Our starting design was an 89-residue helical minibinder, set against a ThiS family protein from Syntrophorhabdus sp. PtaU1.Bin050. Every structure and binding effect here came from computation, not from experiment.

The target: MQIKIRPNIEVPEIPQAIELDEGACLRDALLVVTPQLVDAKTGKYRDDPDIWEVTLNGISIYALPKGLETRMKEGDAIGMELILISGG

The starting binder: HRAMRLIRQFERRLQAVLQRARRQFARAKSEAEARAIFKRSKREMDRKFLRYEPLLESREDQAELTRVLVNNLYPLQDAKDDAIERLAQ

Backbone model:
């Protein structure tokens, strides 16, 4: 199935789309796109991911009831917003 | 070659921030302190990124600047996580 990747800023290593096997979850997608956002020990989303804000179809990853275990569907869109802090 | 010089200068400045943050993490006495070190250091890296980004005209050069930022933010996050794990022992 095809998953769309929509970062708010262009990064060379981030693809515009990826292919995942049937039954894949959000963790599988993130491991392909940006494995640094998945805790290697627990397989969970990192507690303080101040680098990227990740959404699935516009819904924050923190609002997903199953978190990274959320099943992916054909045409799902993963949003990635680089968190830039100006001021204090 | 101007873009290349700017990107290399940006990288050197981010590496200096990262190295200073690593020394601060080594001395951190609490999880709250480690989280504060991360936030201040990330803010410094972000501010430098925002200062350099408009000086680059091509999409490819701007993307390279973003790559350099992310490649320094990930080690910064790892250093914070390592410090917090150390303090939990």
């Amino acid at each position: 199935m095809q998953i769309k990747i929509r970062p708010n800023i262009e990064v060379p290593e981030i693809p515009q789309a990826i292919e995942l096997d049937e039954g894949a979850c959000l963790r599988d997608a993130l491991l392909v796109v940006t494995p640094q956002l998945v805790d290697a020990k627990t397989g969970k989303y990192r507690d303080d991911p101040d680098i990227w804000e990740v959404t699935l179809n516009g819904i924050s990853i923190y609002a997903l009831p199953k978190g990274l275990e959320t099943r992916m569907k054909e045409g799902d869109a993963i949003g990635m917003e680089l968190i830039l802090i100006s001021g204090g | 070659h101007r873009a290349m010089r700017l990107i290399r200068q940006f990288e050197r400045r981010l590496q200096a921030v990262l190295q200073r943050a690593r020394r601060q993490f080594a001395r951190a006495k609490s999880e709250a302190e480690a989280r504060a070190i991360f936030k201040r250091s990330k803010r410094e890296m972000d501010r430098k990124f925002l200062r350099y980004e408009p000086l680059l005209e091509s999409r490819e050069d701007q993307a390279e600047l973003t790559r350099v930022l992310v490649n320094n933010l990930y080690p910064l996050q790892d250093a914070k996580d390592d410090a917090i794990e150390r303090l939990a022992q």

The binder met a mostly loop-built surface with its second and third helices. On helix 2, K42 and D46 hydrogen-bonded to the backbone of target I83 and I85, while F49 lay against target I9 and L84. On helix 3, L73, Y74 and Q77 gathered around target I51, and D78 and D81 formed salt bridges with target R46.

## Trial 1: D46E+K80Q

The D46E+K80Q variant was dropped, with far weaker predicted binding. Binder D46 had rested against target L84 and bonded to the I85 backbone, while binder K80 only grazed target D48. The variant had no reliable placement, so we could read no new contacts.

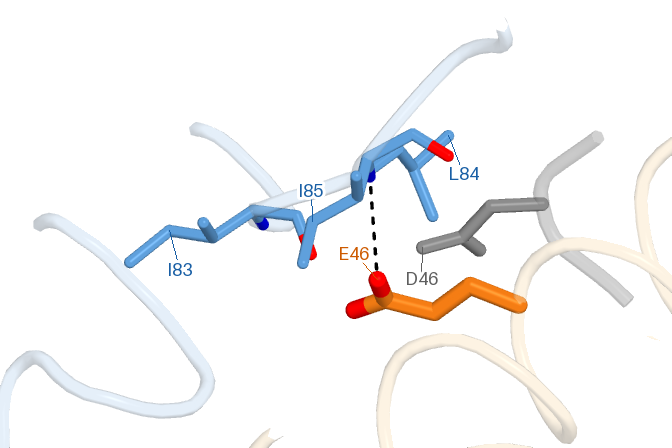
Binder edit D46E beside target I83, L84 and I85, with the old side chain gray, the new one orange and target residues blue. These views use one predicted model apiece and draw its polar contacts as dashes; the discussion ignores those that don't recur across predictions.

## Trial 2: K39Y+T66M

We evaluated K39Y+T66M, and predicted binding was weaker than the current lead's. On helix 2, tyrosine brushed target D48, where lysine had made no lasting contact. On helix 3, methionine kept target I9 but traded V11 for L82. Binder F49 and A63 lost their hold on target I9, E10 and P12, perhaps outweighing gains elsewhere.

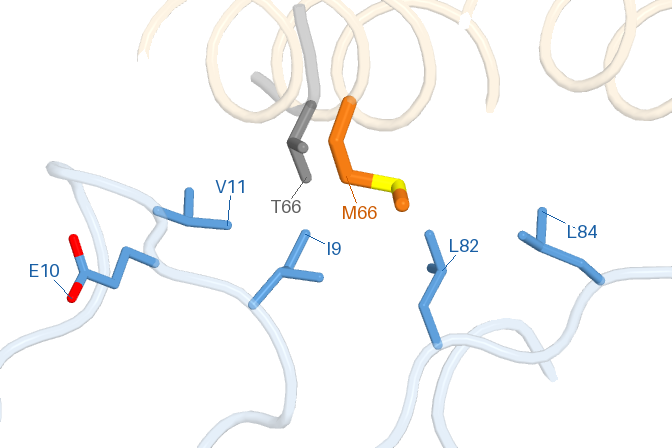
Binder edit T66M with target I9, E10, V11, L82 and L84.

## Trial 3: K39F+L73F

K39F+L73F sharply reduced predicted affinity. Phenylalanine replaced both a lysine without a steady partner and the leucine lying against target I51. The binding arrangement became uncertain, and this pair alone could not tell us why.

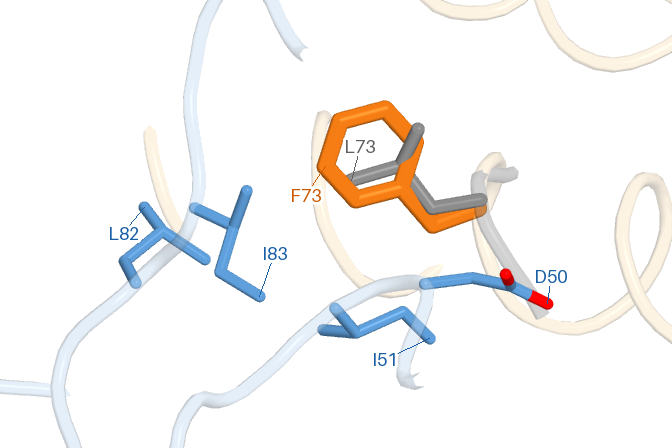
Binder edit L73F with target D50, I51, L82 and I83.

## Trial 4: L73F

With L73F alone, the binder was expected to bind less tightly. The ring retained target I51 and also reached L82. The added contact did not explain the loss, though a rigid ring may fit here less comfortably than leucine.

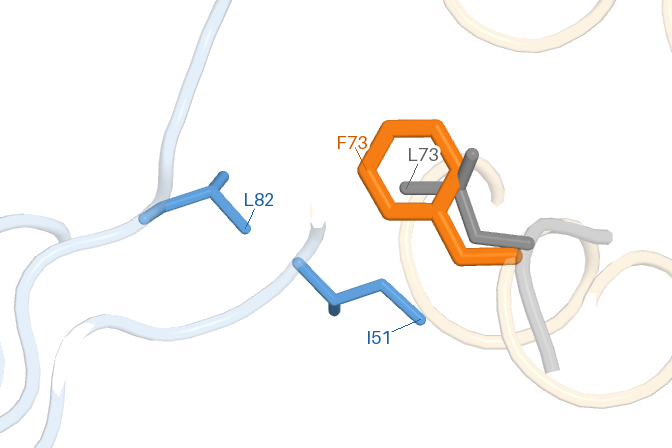
Binder edit L73F with target I51 and L82.

## Trial 5: R47F+T66K

The binder bearing R47F+T66K was predicted to stick worse than the current lead. On helix 2, phenylalanine settled against target I85, which arginine had only skimmed. Binder K66 kept target I9 but lost V11, and binder R59 lost its salt bridge to target E10. Both longer replacements for T66 thus coincided with a loosened grip on this loop, though neither was tested alone.

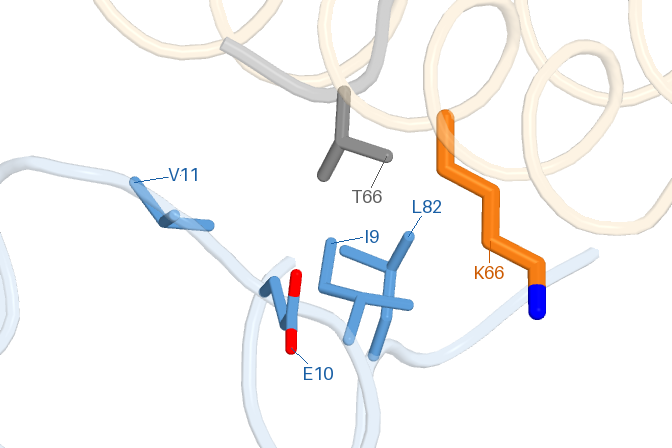
Binder edit T66K with target I9, E10, V11 and L82.

## Trial 6: Q77M

The Q77M variant was a keeper, predicted to bind better, and became the current lead. Methionine gave up glutamine's hydrogen bond to target R46 but still lay against R46 and I51. A flexible, nonpolar side chain plausibly suited the isoleucine and the arginine's hydrocarbon stem.

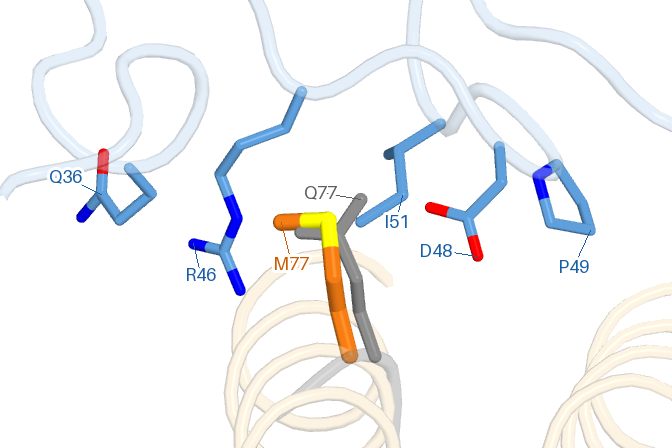
Binder edit Q77M with target Q36, R46, D48, P49 and I51.

## Trial 7: M77K

We evaluated M77K, and modelled binding fell far below the current lead's. Lysine kept target I51 and gained a salt bridge to D48, but lost contact with R46. That bridge may have been poor payment for leaving the arginine uncovered.

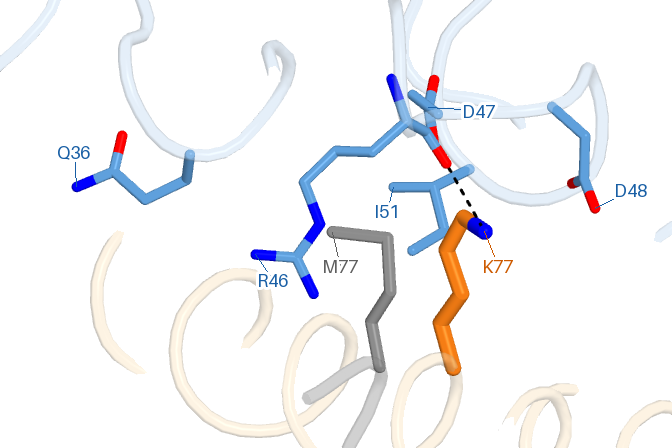
Binder edit M77K with target Q36, R46, D47, D48 and I51.

## Trial 8: E53Y+M77K

E53Y+M77K greatly lowered predicted affinity. Binder E53, on helix 2, had been at the fringe of target I9, and the variant yielded no dependable complex. Since M77K was already costly alone, we learned little about the tyrosine.

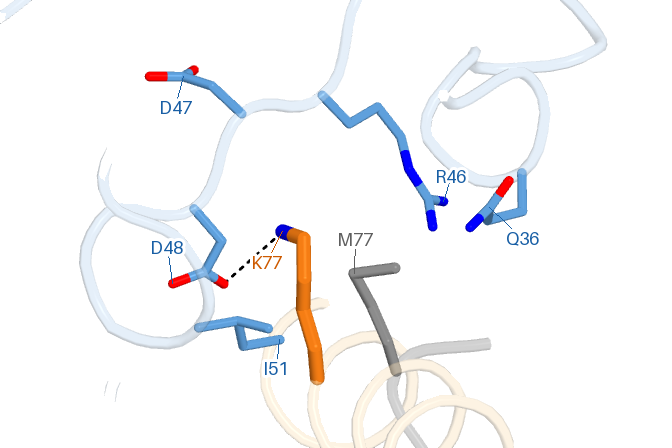
Binder edit M77K, from the paired variant, with target Q36, R46, D47, D48 and I51.

## Trial 9: D81F

With D81F, the binder was expected to bind about as tightly, so the current lead stayed. The salt bridge to target R46 gave way to a ring resting against that arginine. Aromatic rings can pair well with arginine, which may have offset the lost charge.

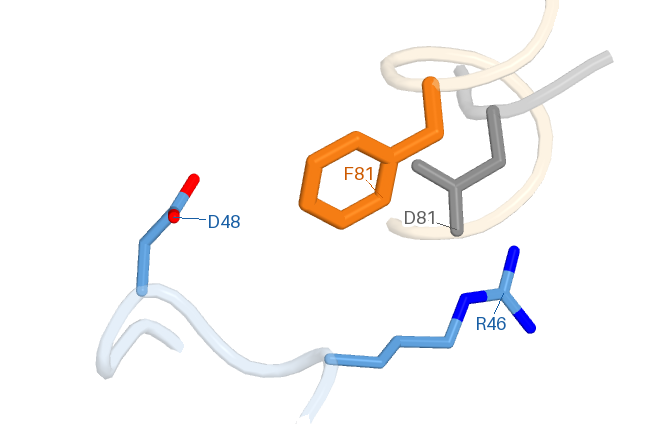
Binder edit D81F with target R46 and D48.

## Trial 10: F38L+Y74L

The binder bearing F38L+Y74L was predicted to stick far worse than the current lead. Binder F38, on helix 2, had touched target P49, while binder Y74 had nestled against target Q36 and I51 and hydrogen-bonded to W52. With both rings gone, the binder's position was unresolved.

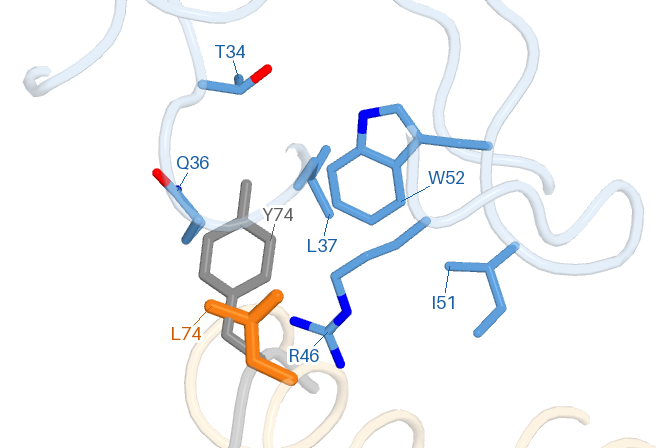
Binder edit Y74L with target T34, Q36, L37, R46, I51 and W52.

## Trial 11: Y74N

The Y74N variant was dropped, its predicted binding far worse. Again no trustworthy arrangement emerged, this time from a single edit. Asparagine can form hydrogen bonds, but was probably too short to cover target Q36 and I51 while reaching W52.

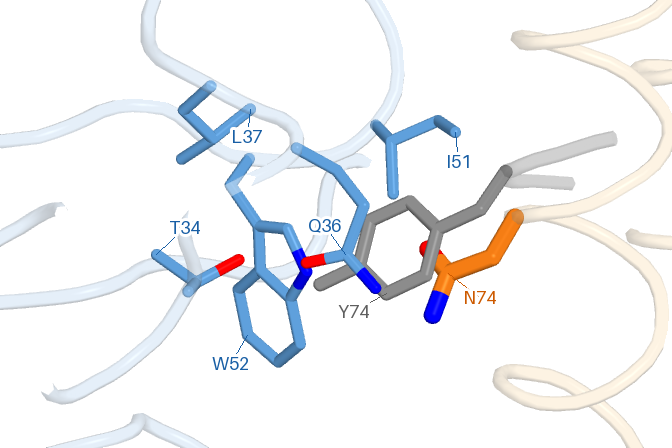
Binder edit Y74N with target T34, Q36, L37, I51 and W52.

## Trial 12: V70L

We evaluated V70L, and predicted binding was stronger, so it joined Q77M in the current lead. Valine, on helix 3, had scarcely reached target W52 and L82, whereas leucine made proper contact with V11 and W52. Its extra carbon seemed to fill a nonpolar gap.

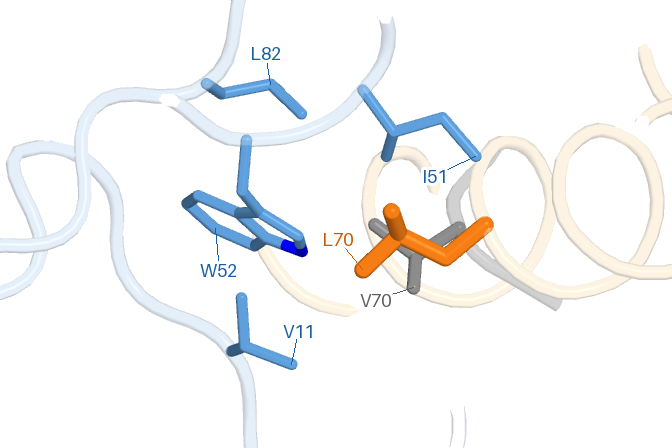
Binder edit V70L with target V11, I51, W52 and L82.

## Trial 13: A63V+D81E

A63V+D81E was roughly neutral for predicted affinity and was not kept. Valine, on helix 3, touched target E10 and P12, just as alanine had. Glutamate stayed against target R46 without the salt bridge, again suggesting that this bridge was dispensable.

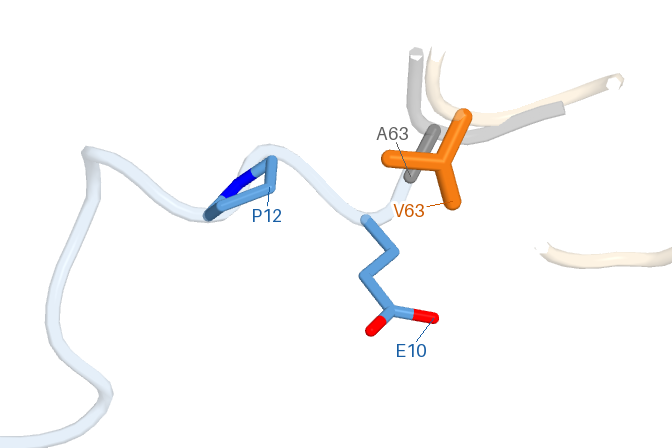
Binder edit A63V with target E10 and P12.

## Trial 14: F38R

With F38R, the binder was expected to bind about as tightly, and the current lead stood. Phenylalanine had leaned on target D50, while arginine formed salt bridges with D48 and D50. The charges matched, but the cost of shedding water may have cancelled the benefit.

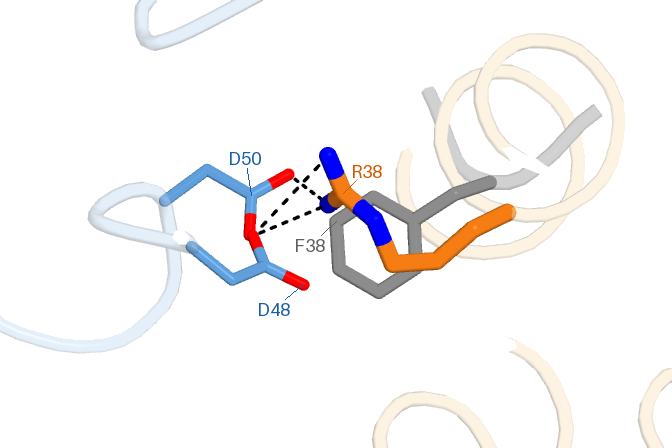
Binder edit F38R with target D48 and D50.

## Trial 15: Y74Q

The binder bearing Y74Q was predicted to stick far worse than the current lead. Tyrosine had hydrogen-bonded to target T34 and W52 and covered Q36 and I51, but glutamine gave no convincing placement. A longer amide was apparently no substitute for a ring carrying a hydroxyl.

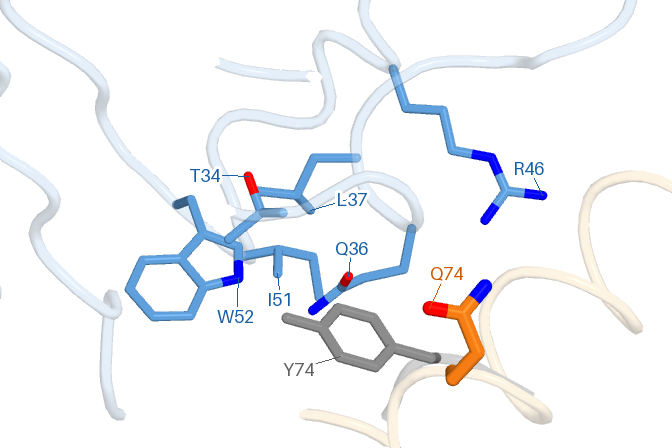
Binder edit Y74Q with target T34, Q36, L37, R46, I51 and W52.

## Trial 16: D46E

The D46E variant was dropped, with much weaker computed binding. Glutamate preserved both the contact with target L84 and the bond to the I85 backbone, so the contacts left the loss unexplained. This edit alone could have accounted for the first trial's result.

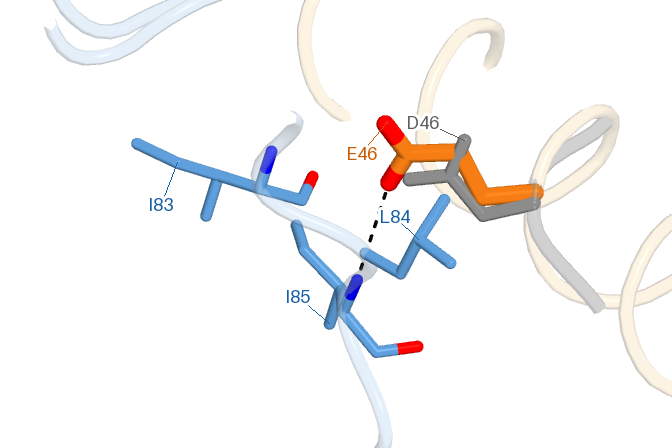
Binder edit D46E with target I83, L84 and I85.

## Trial 17: L73M

We evaluated L73M, and predicted binding about matched the current lead's, so leucine stayed. Methionine likewise rested against target I51. Its flexible chain could presumably adapt where phenylalanine could not.

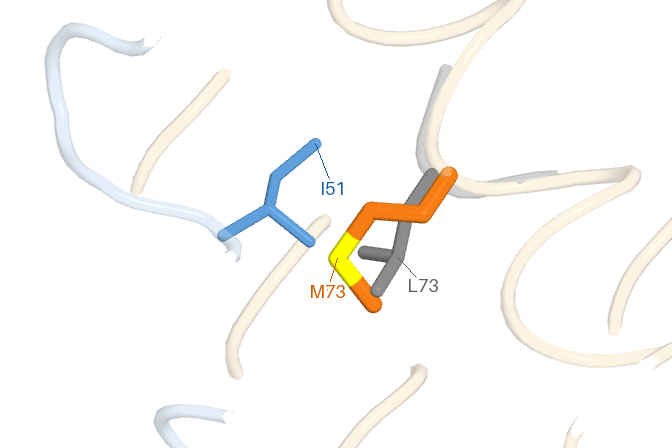
Binder edit L73M with target I51.

## Trial 18: L69F

L69F cut predicted affinity severely. Leucine, on helix 3, had lightly brushed target L82 and L84, and phenylalanine pressed against both. Crowding was a possible cause, though the contacts did not establish it.

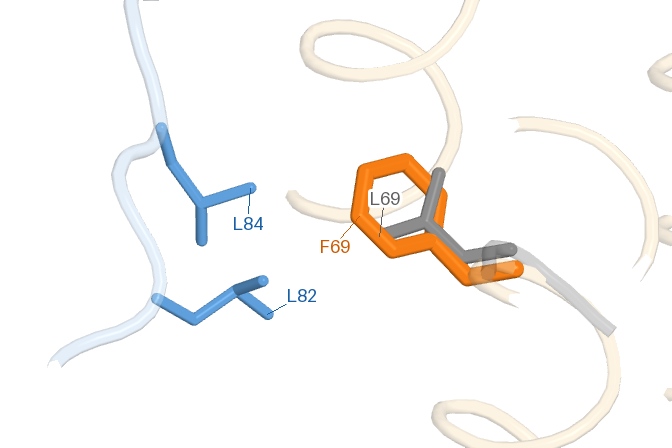
Binder edit L69F with target L82 and L84.

## Trial 19: M77R+D81N

With M77R+D81N, the binder was expected to bind more tightly, and both edits were kept. Binder R77 retained methionine's contacts with target R46 and I51, reached D50, hydrogen-bonded to Q36 and formed a salt bridge with D47. Binder N81 exchanged the salt bridge to target R46 for a bond to its backbone.

Unlike lysine, arginine stayed against target R46 despite their like charges, perhaps helped by the wider bonding network of its flat tip. Neither edit was tried alone, so the credit belonged to the pair.

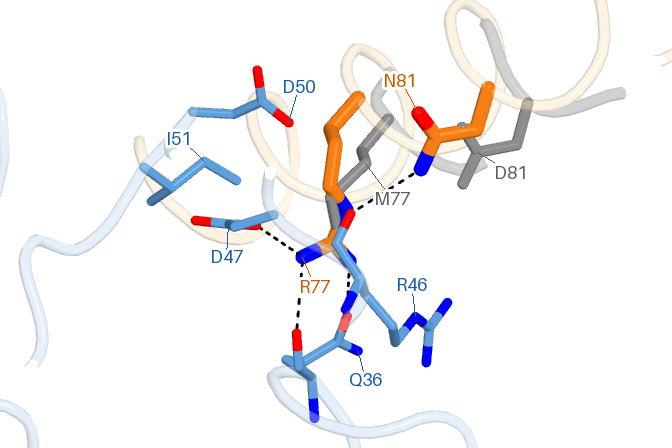
Binder edits M77R+D81N with target Q36, R46, D47, D50 and I51.

## What this target wants

The best design carried V70L+Q77R+D81N. Its predicted binding was far better than the start's, and its interface was modelled with confidence.

The final binder: HRAMRLIRQFERRLQAVLQRARRQFARAKSEAEARAIFKRSKREMDRKFLRYEPLLESREDQAELTRVLLNNLYPLRDAKNDAIERLAQ

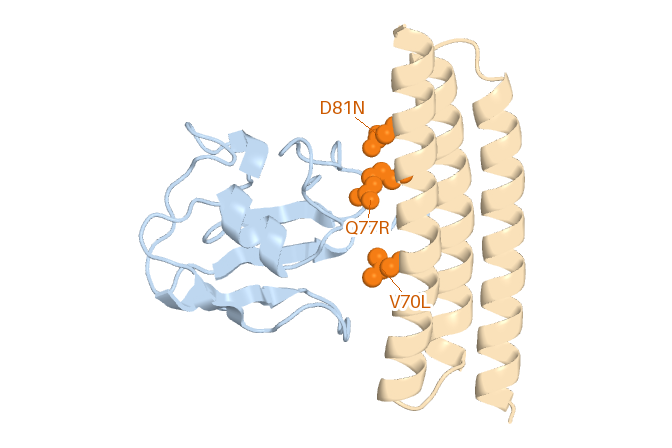
The whole final complex, with the target pale blue, the binder pale orange and side chains that differ from the start as orange spheres.

The predictions favored a core on binder helix 3, with leucine at 70 against target V11 and W52, leucine or methionine at 73 against I51, and tyrosine at 74 spanning Q36, I51 and W52. Binder position 77 did best with a long side chain covering both target R46 and I51, either methionine or, better still, arginine paired with N81. On helix 2, the short aspartate at 46 was preferred against the target's I85 backbone. Binder positions 38 and 81 were more forgiving.

The predictions argued against replacing binder Y74, lengthening D46, or putting lysine at 77 or phenylalanine at 69 or 73, and more tentatively against long side chains at 66. Extra bulk or a new salt bridge alone did not ensure better predicted binding, which seemed to depend on a side chain fitting its particular spot.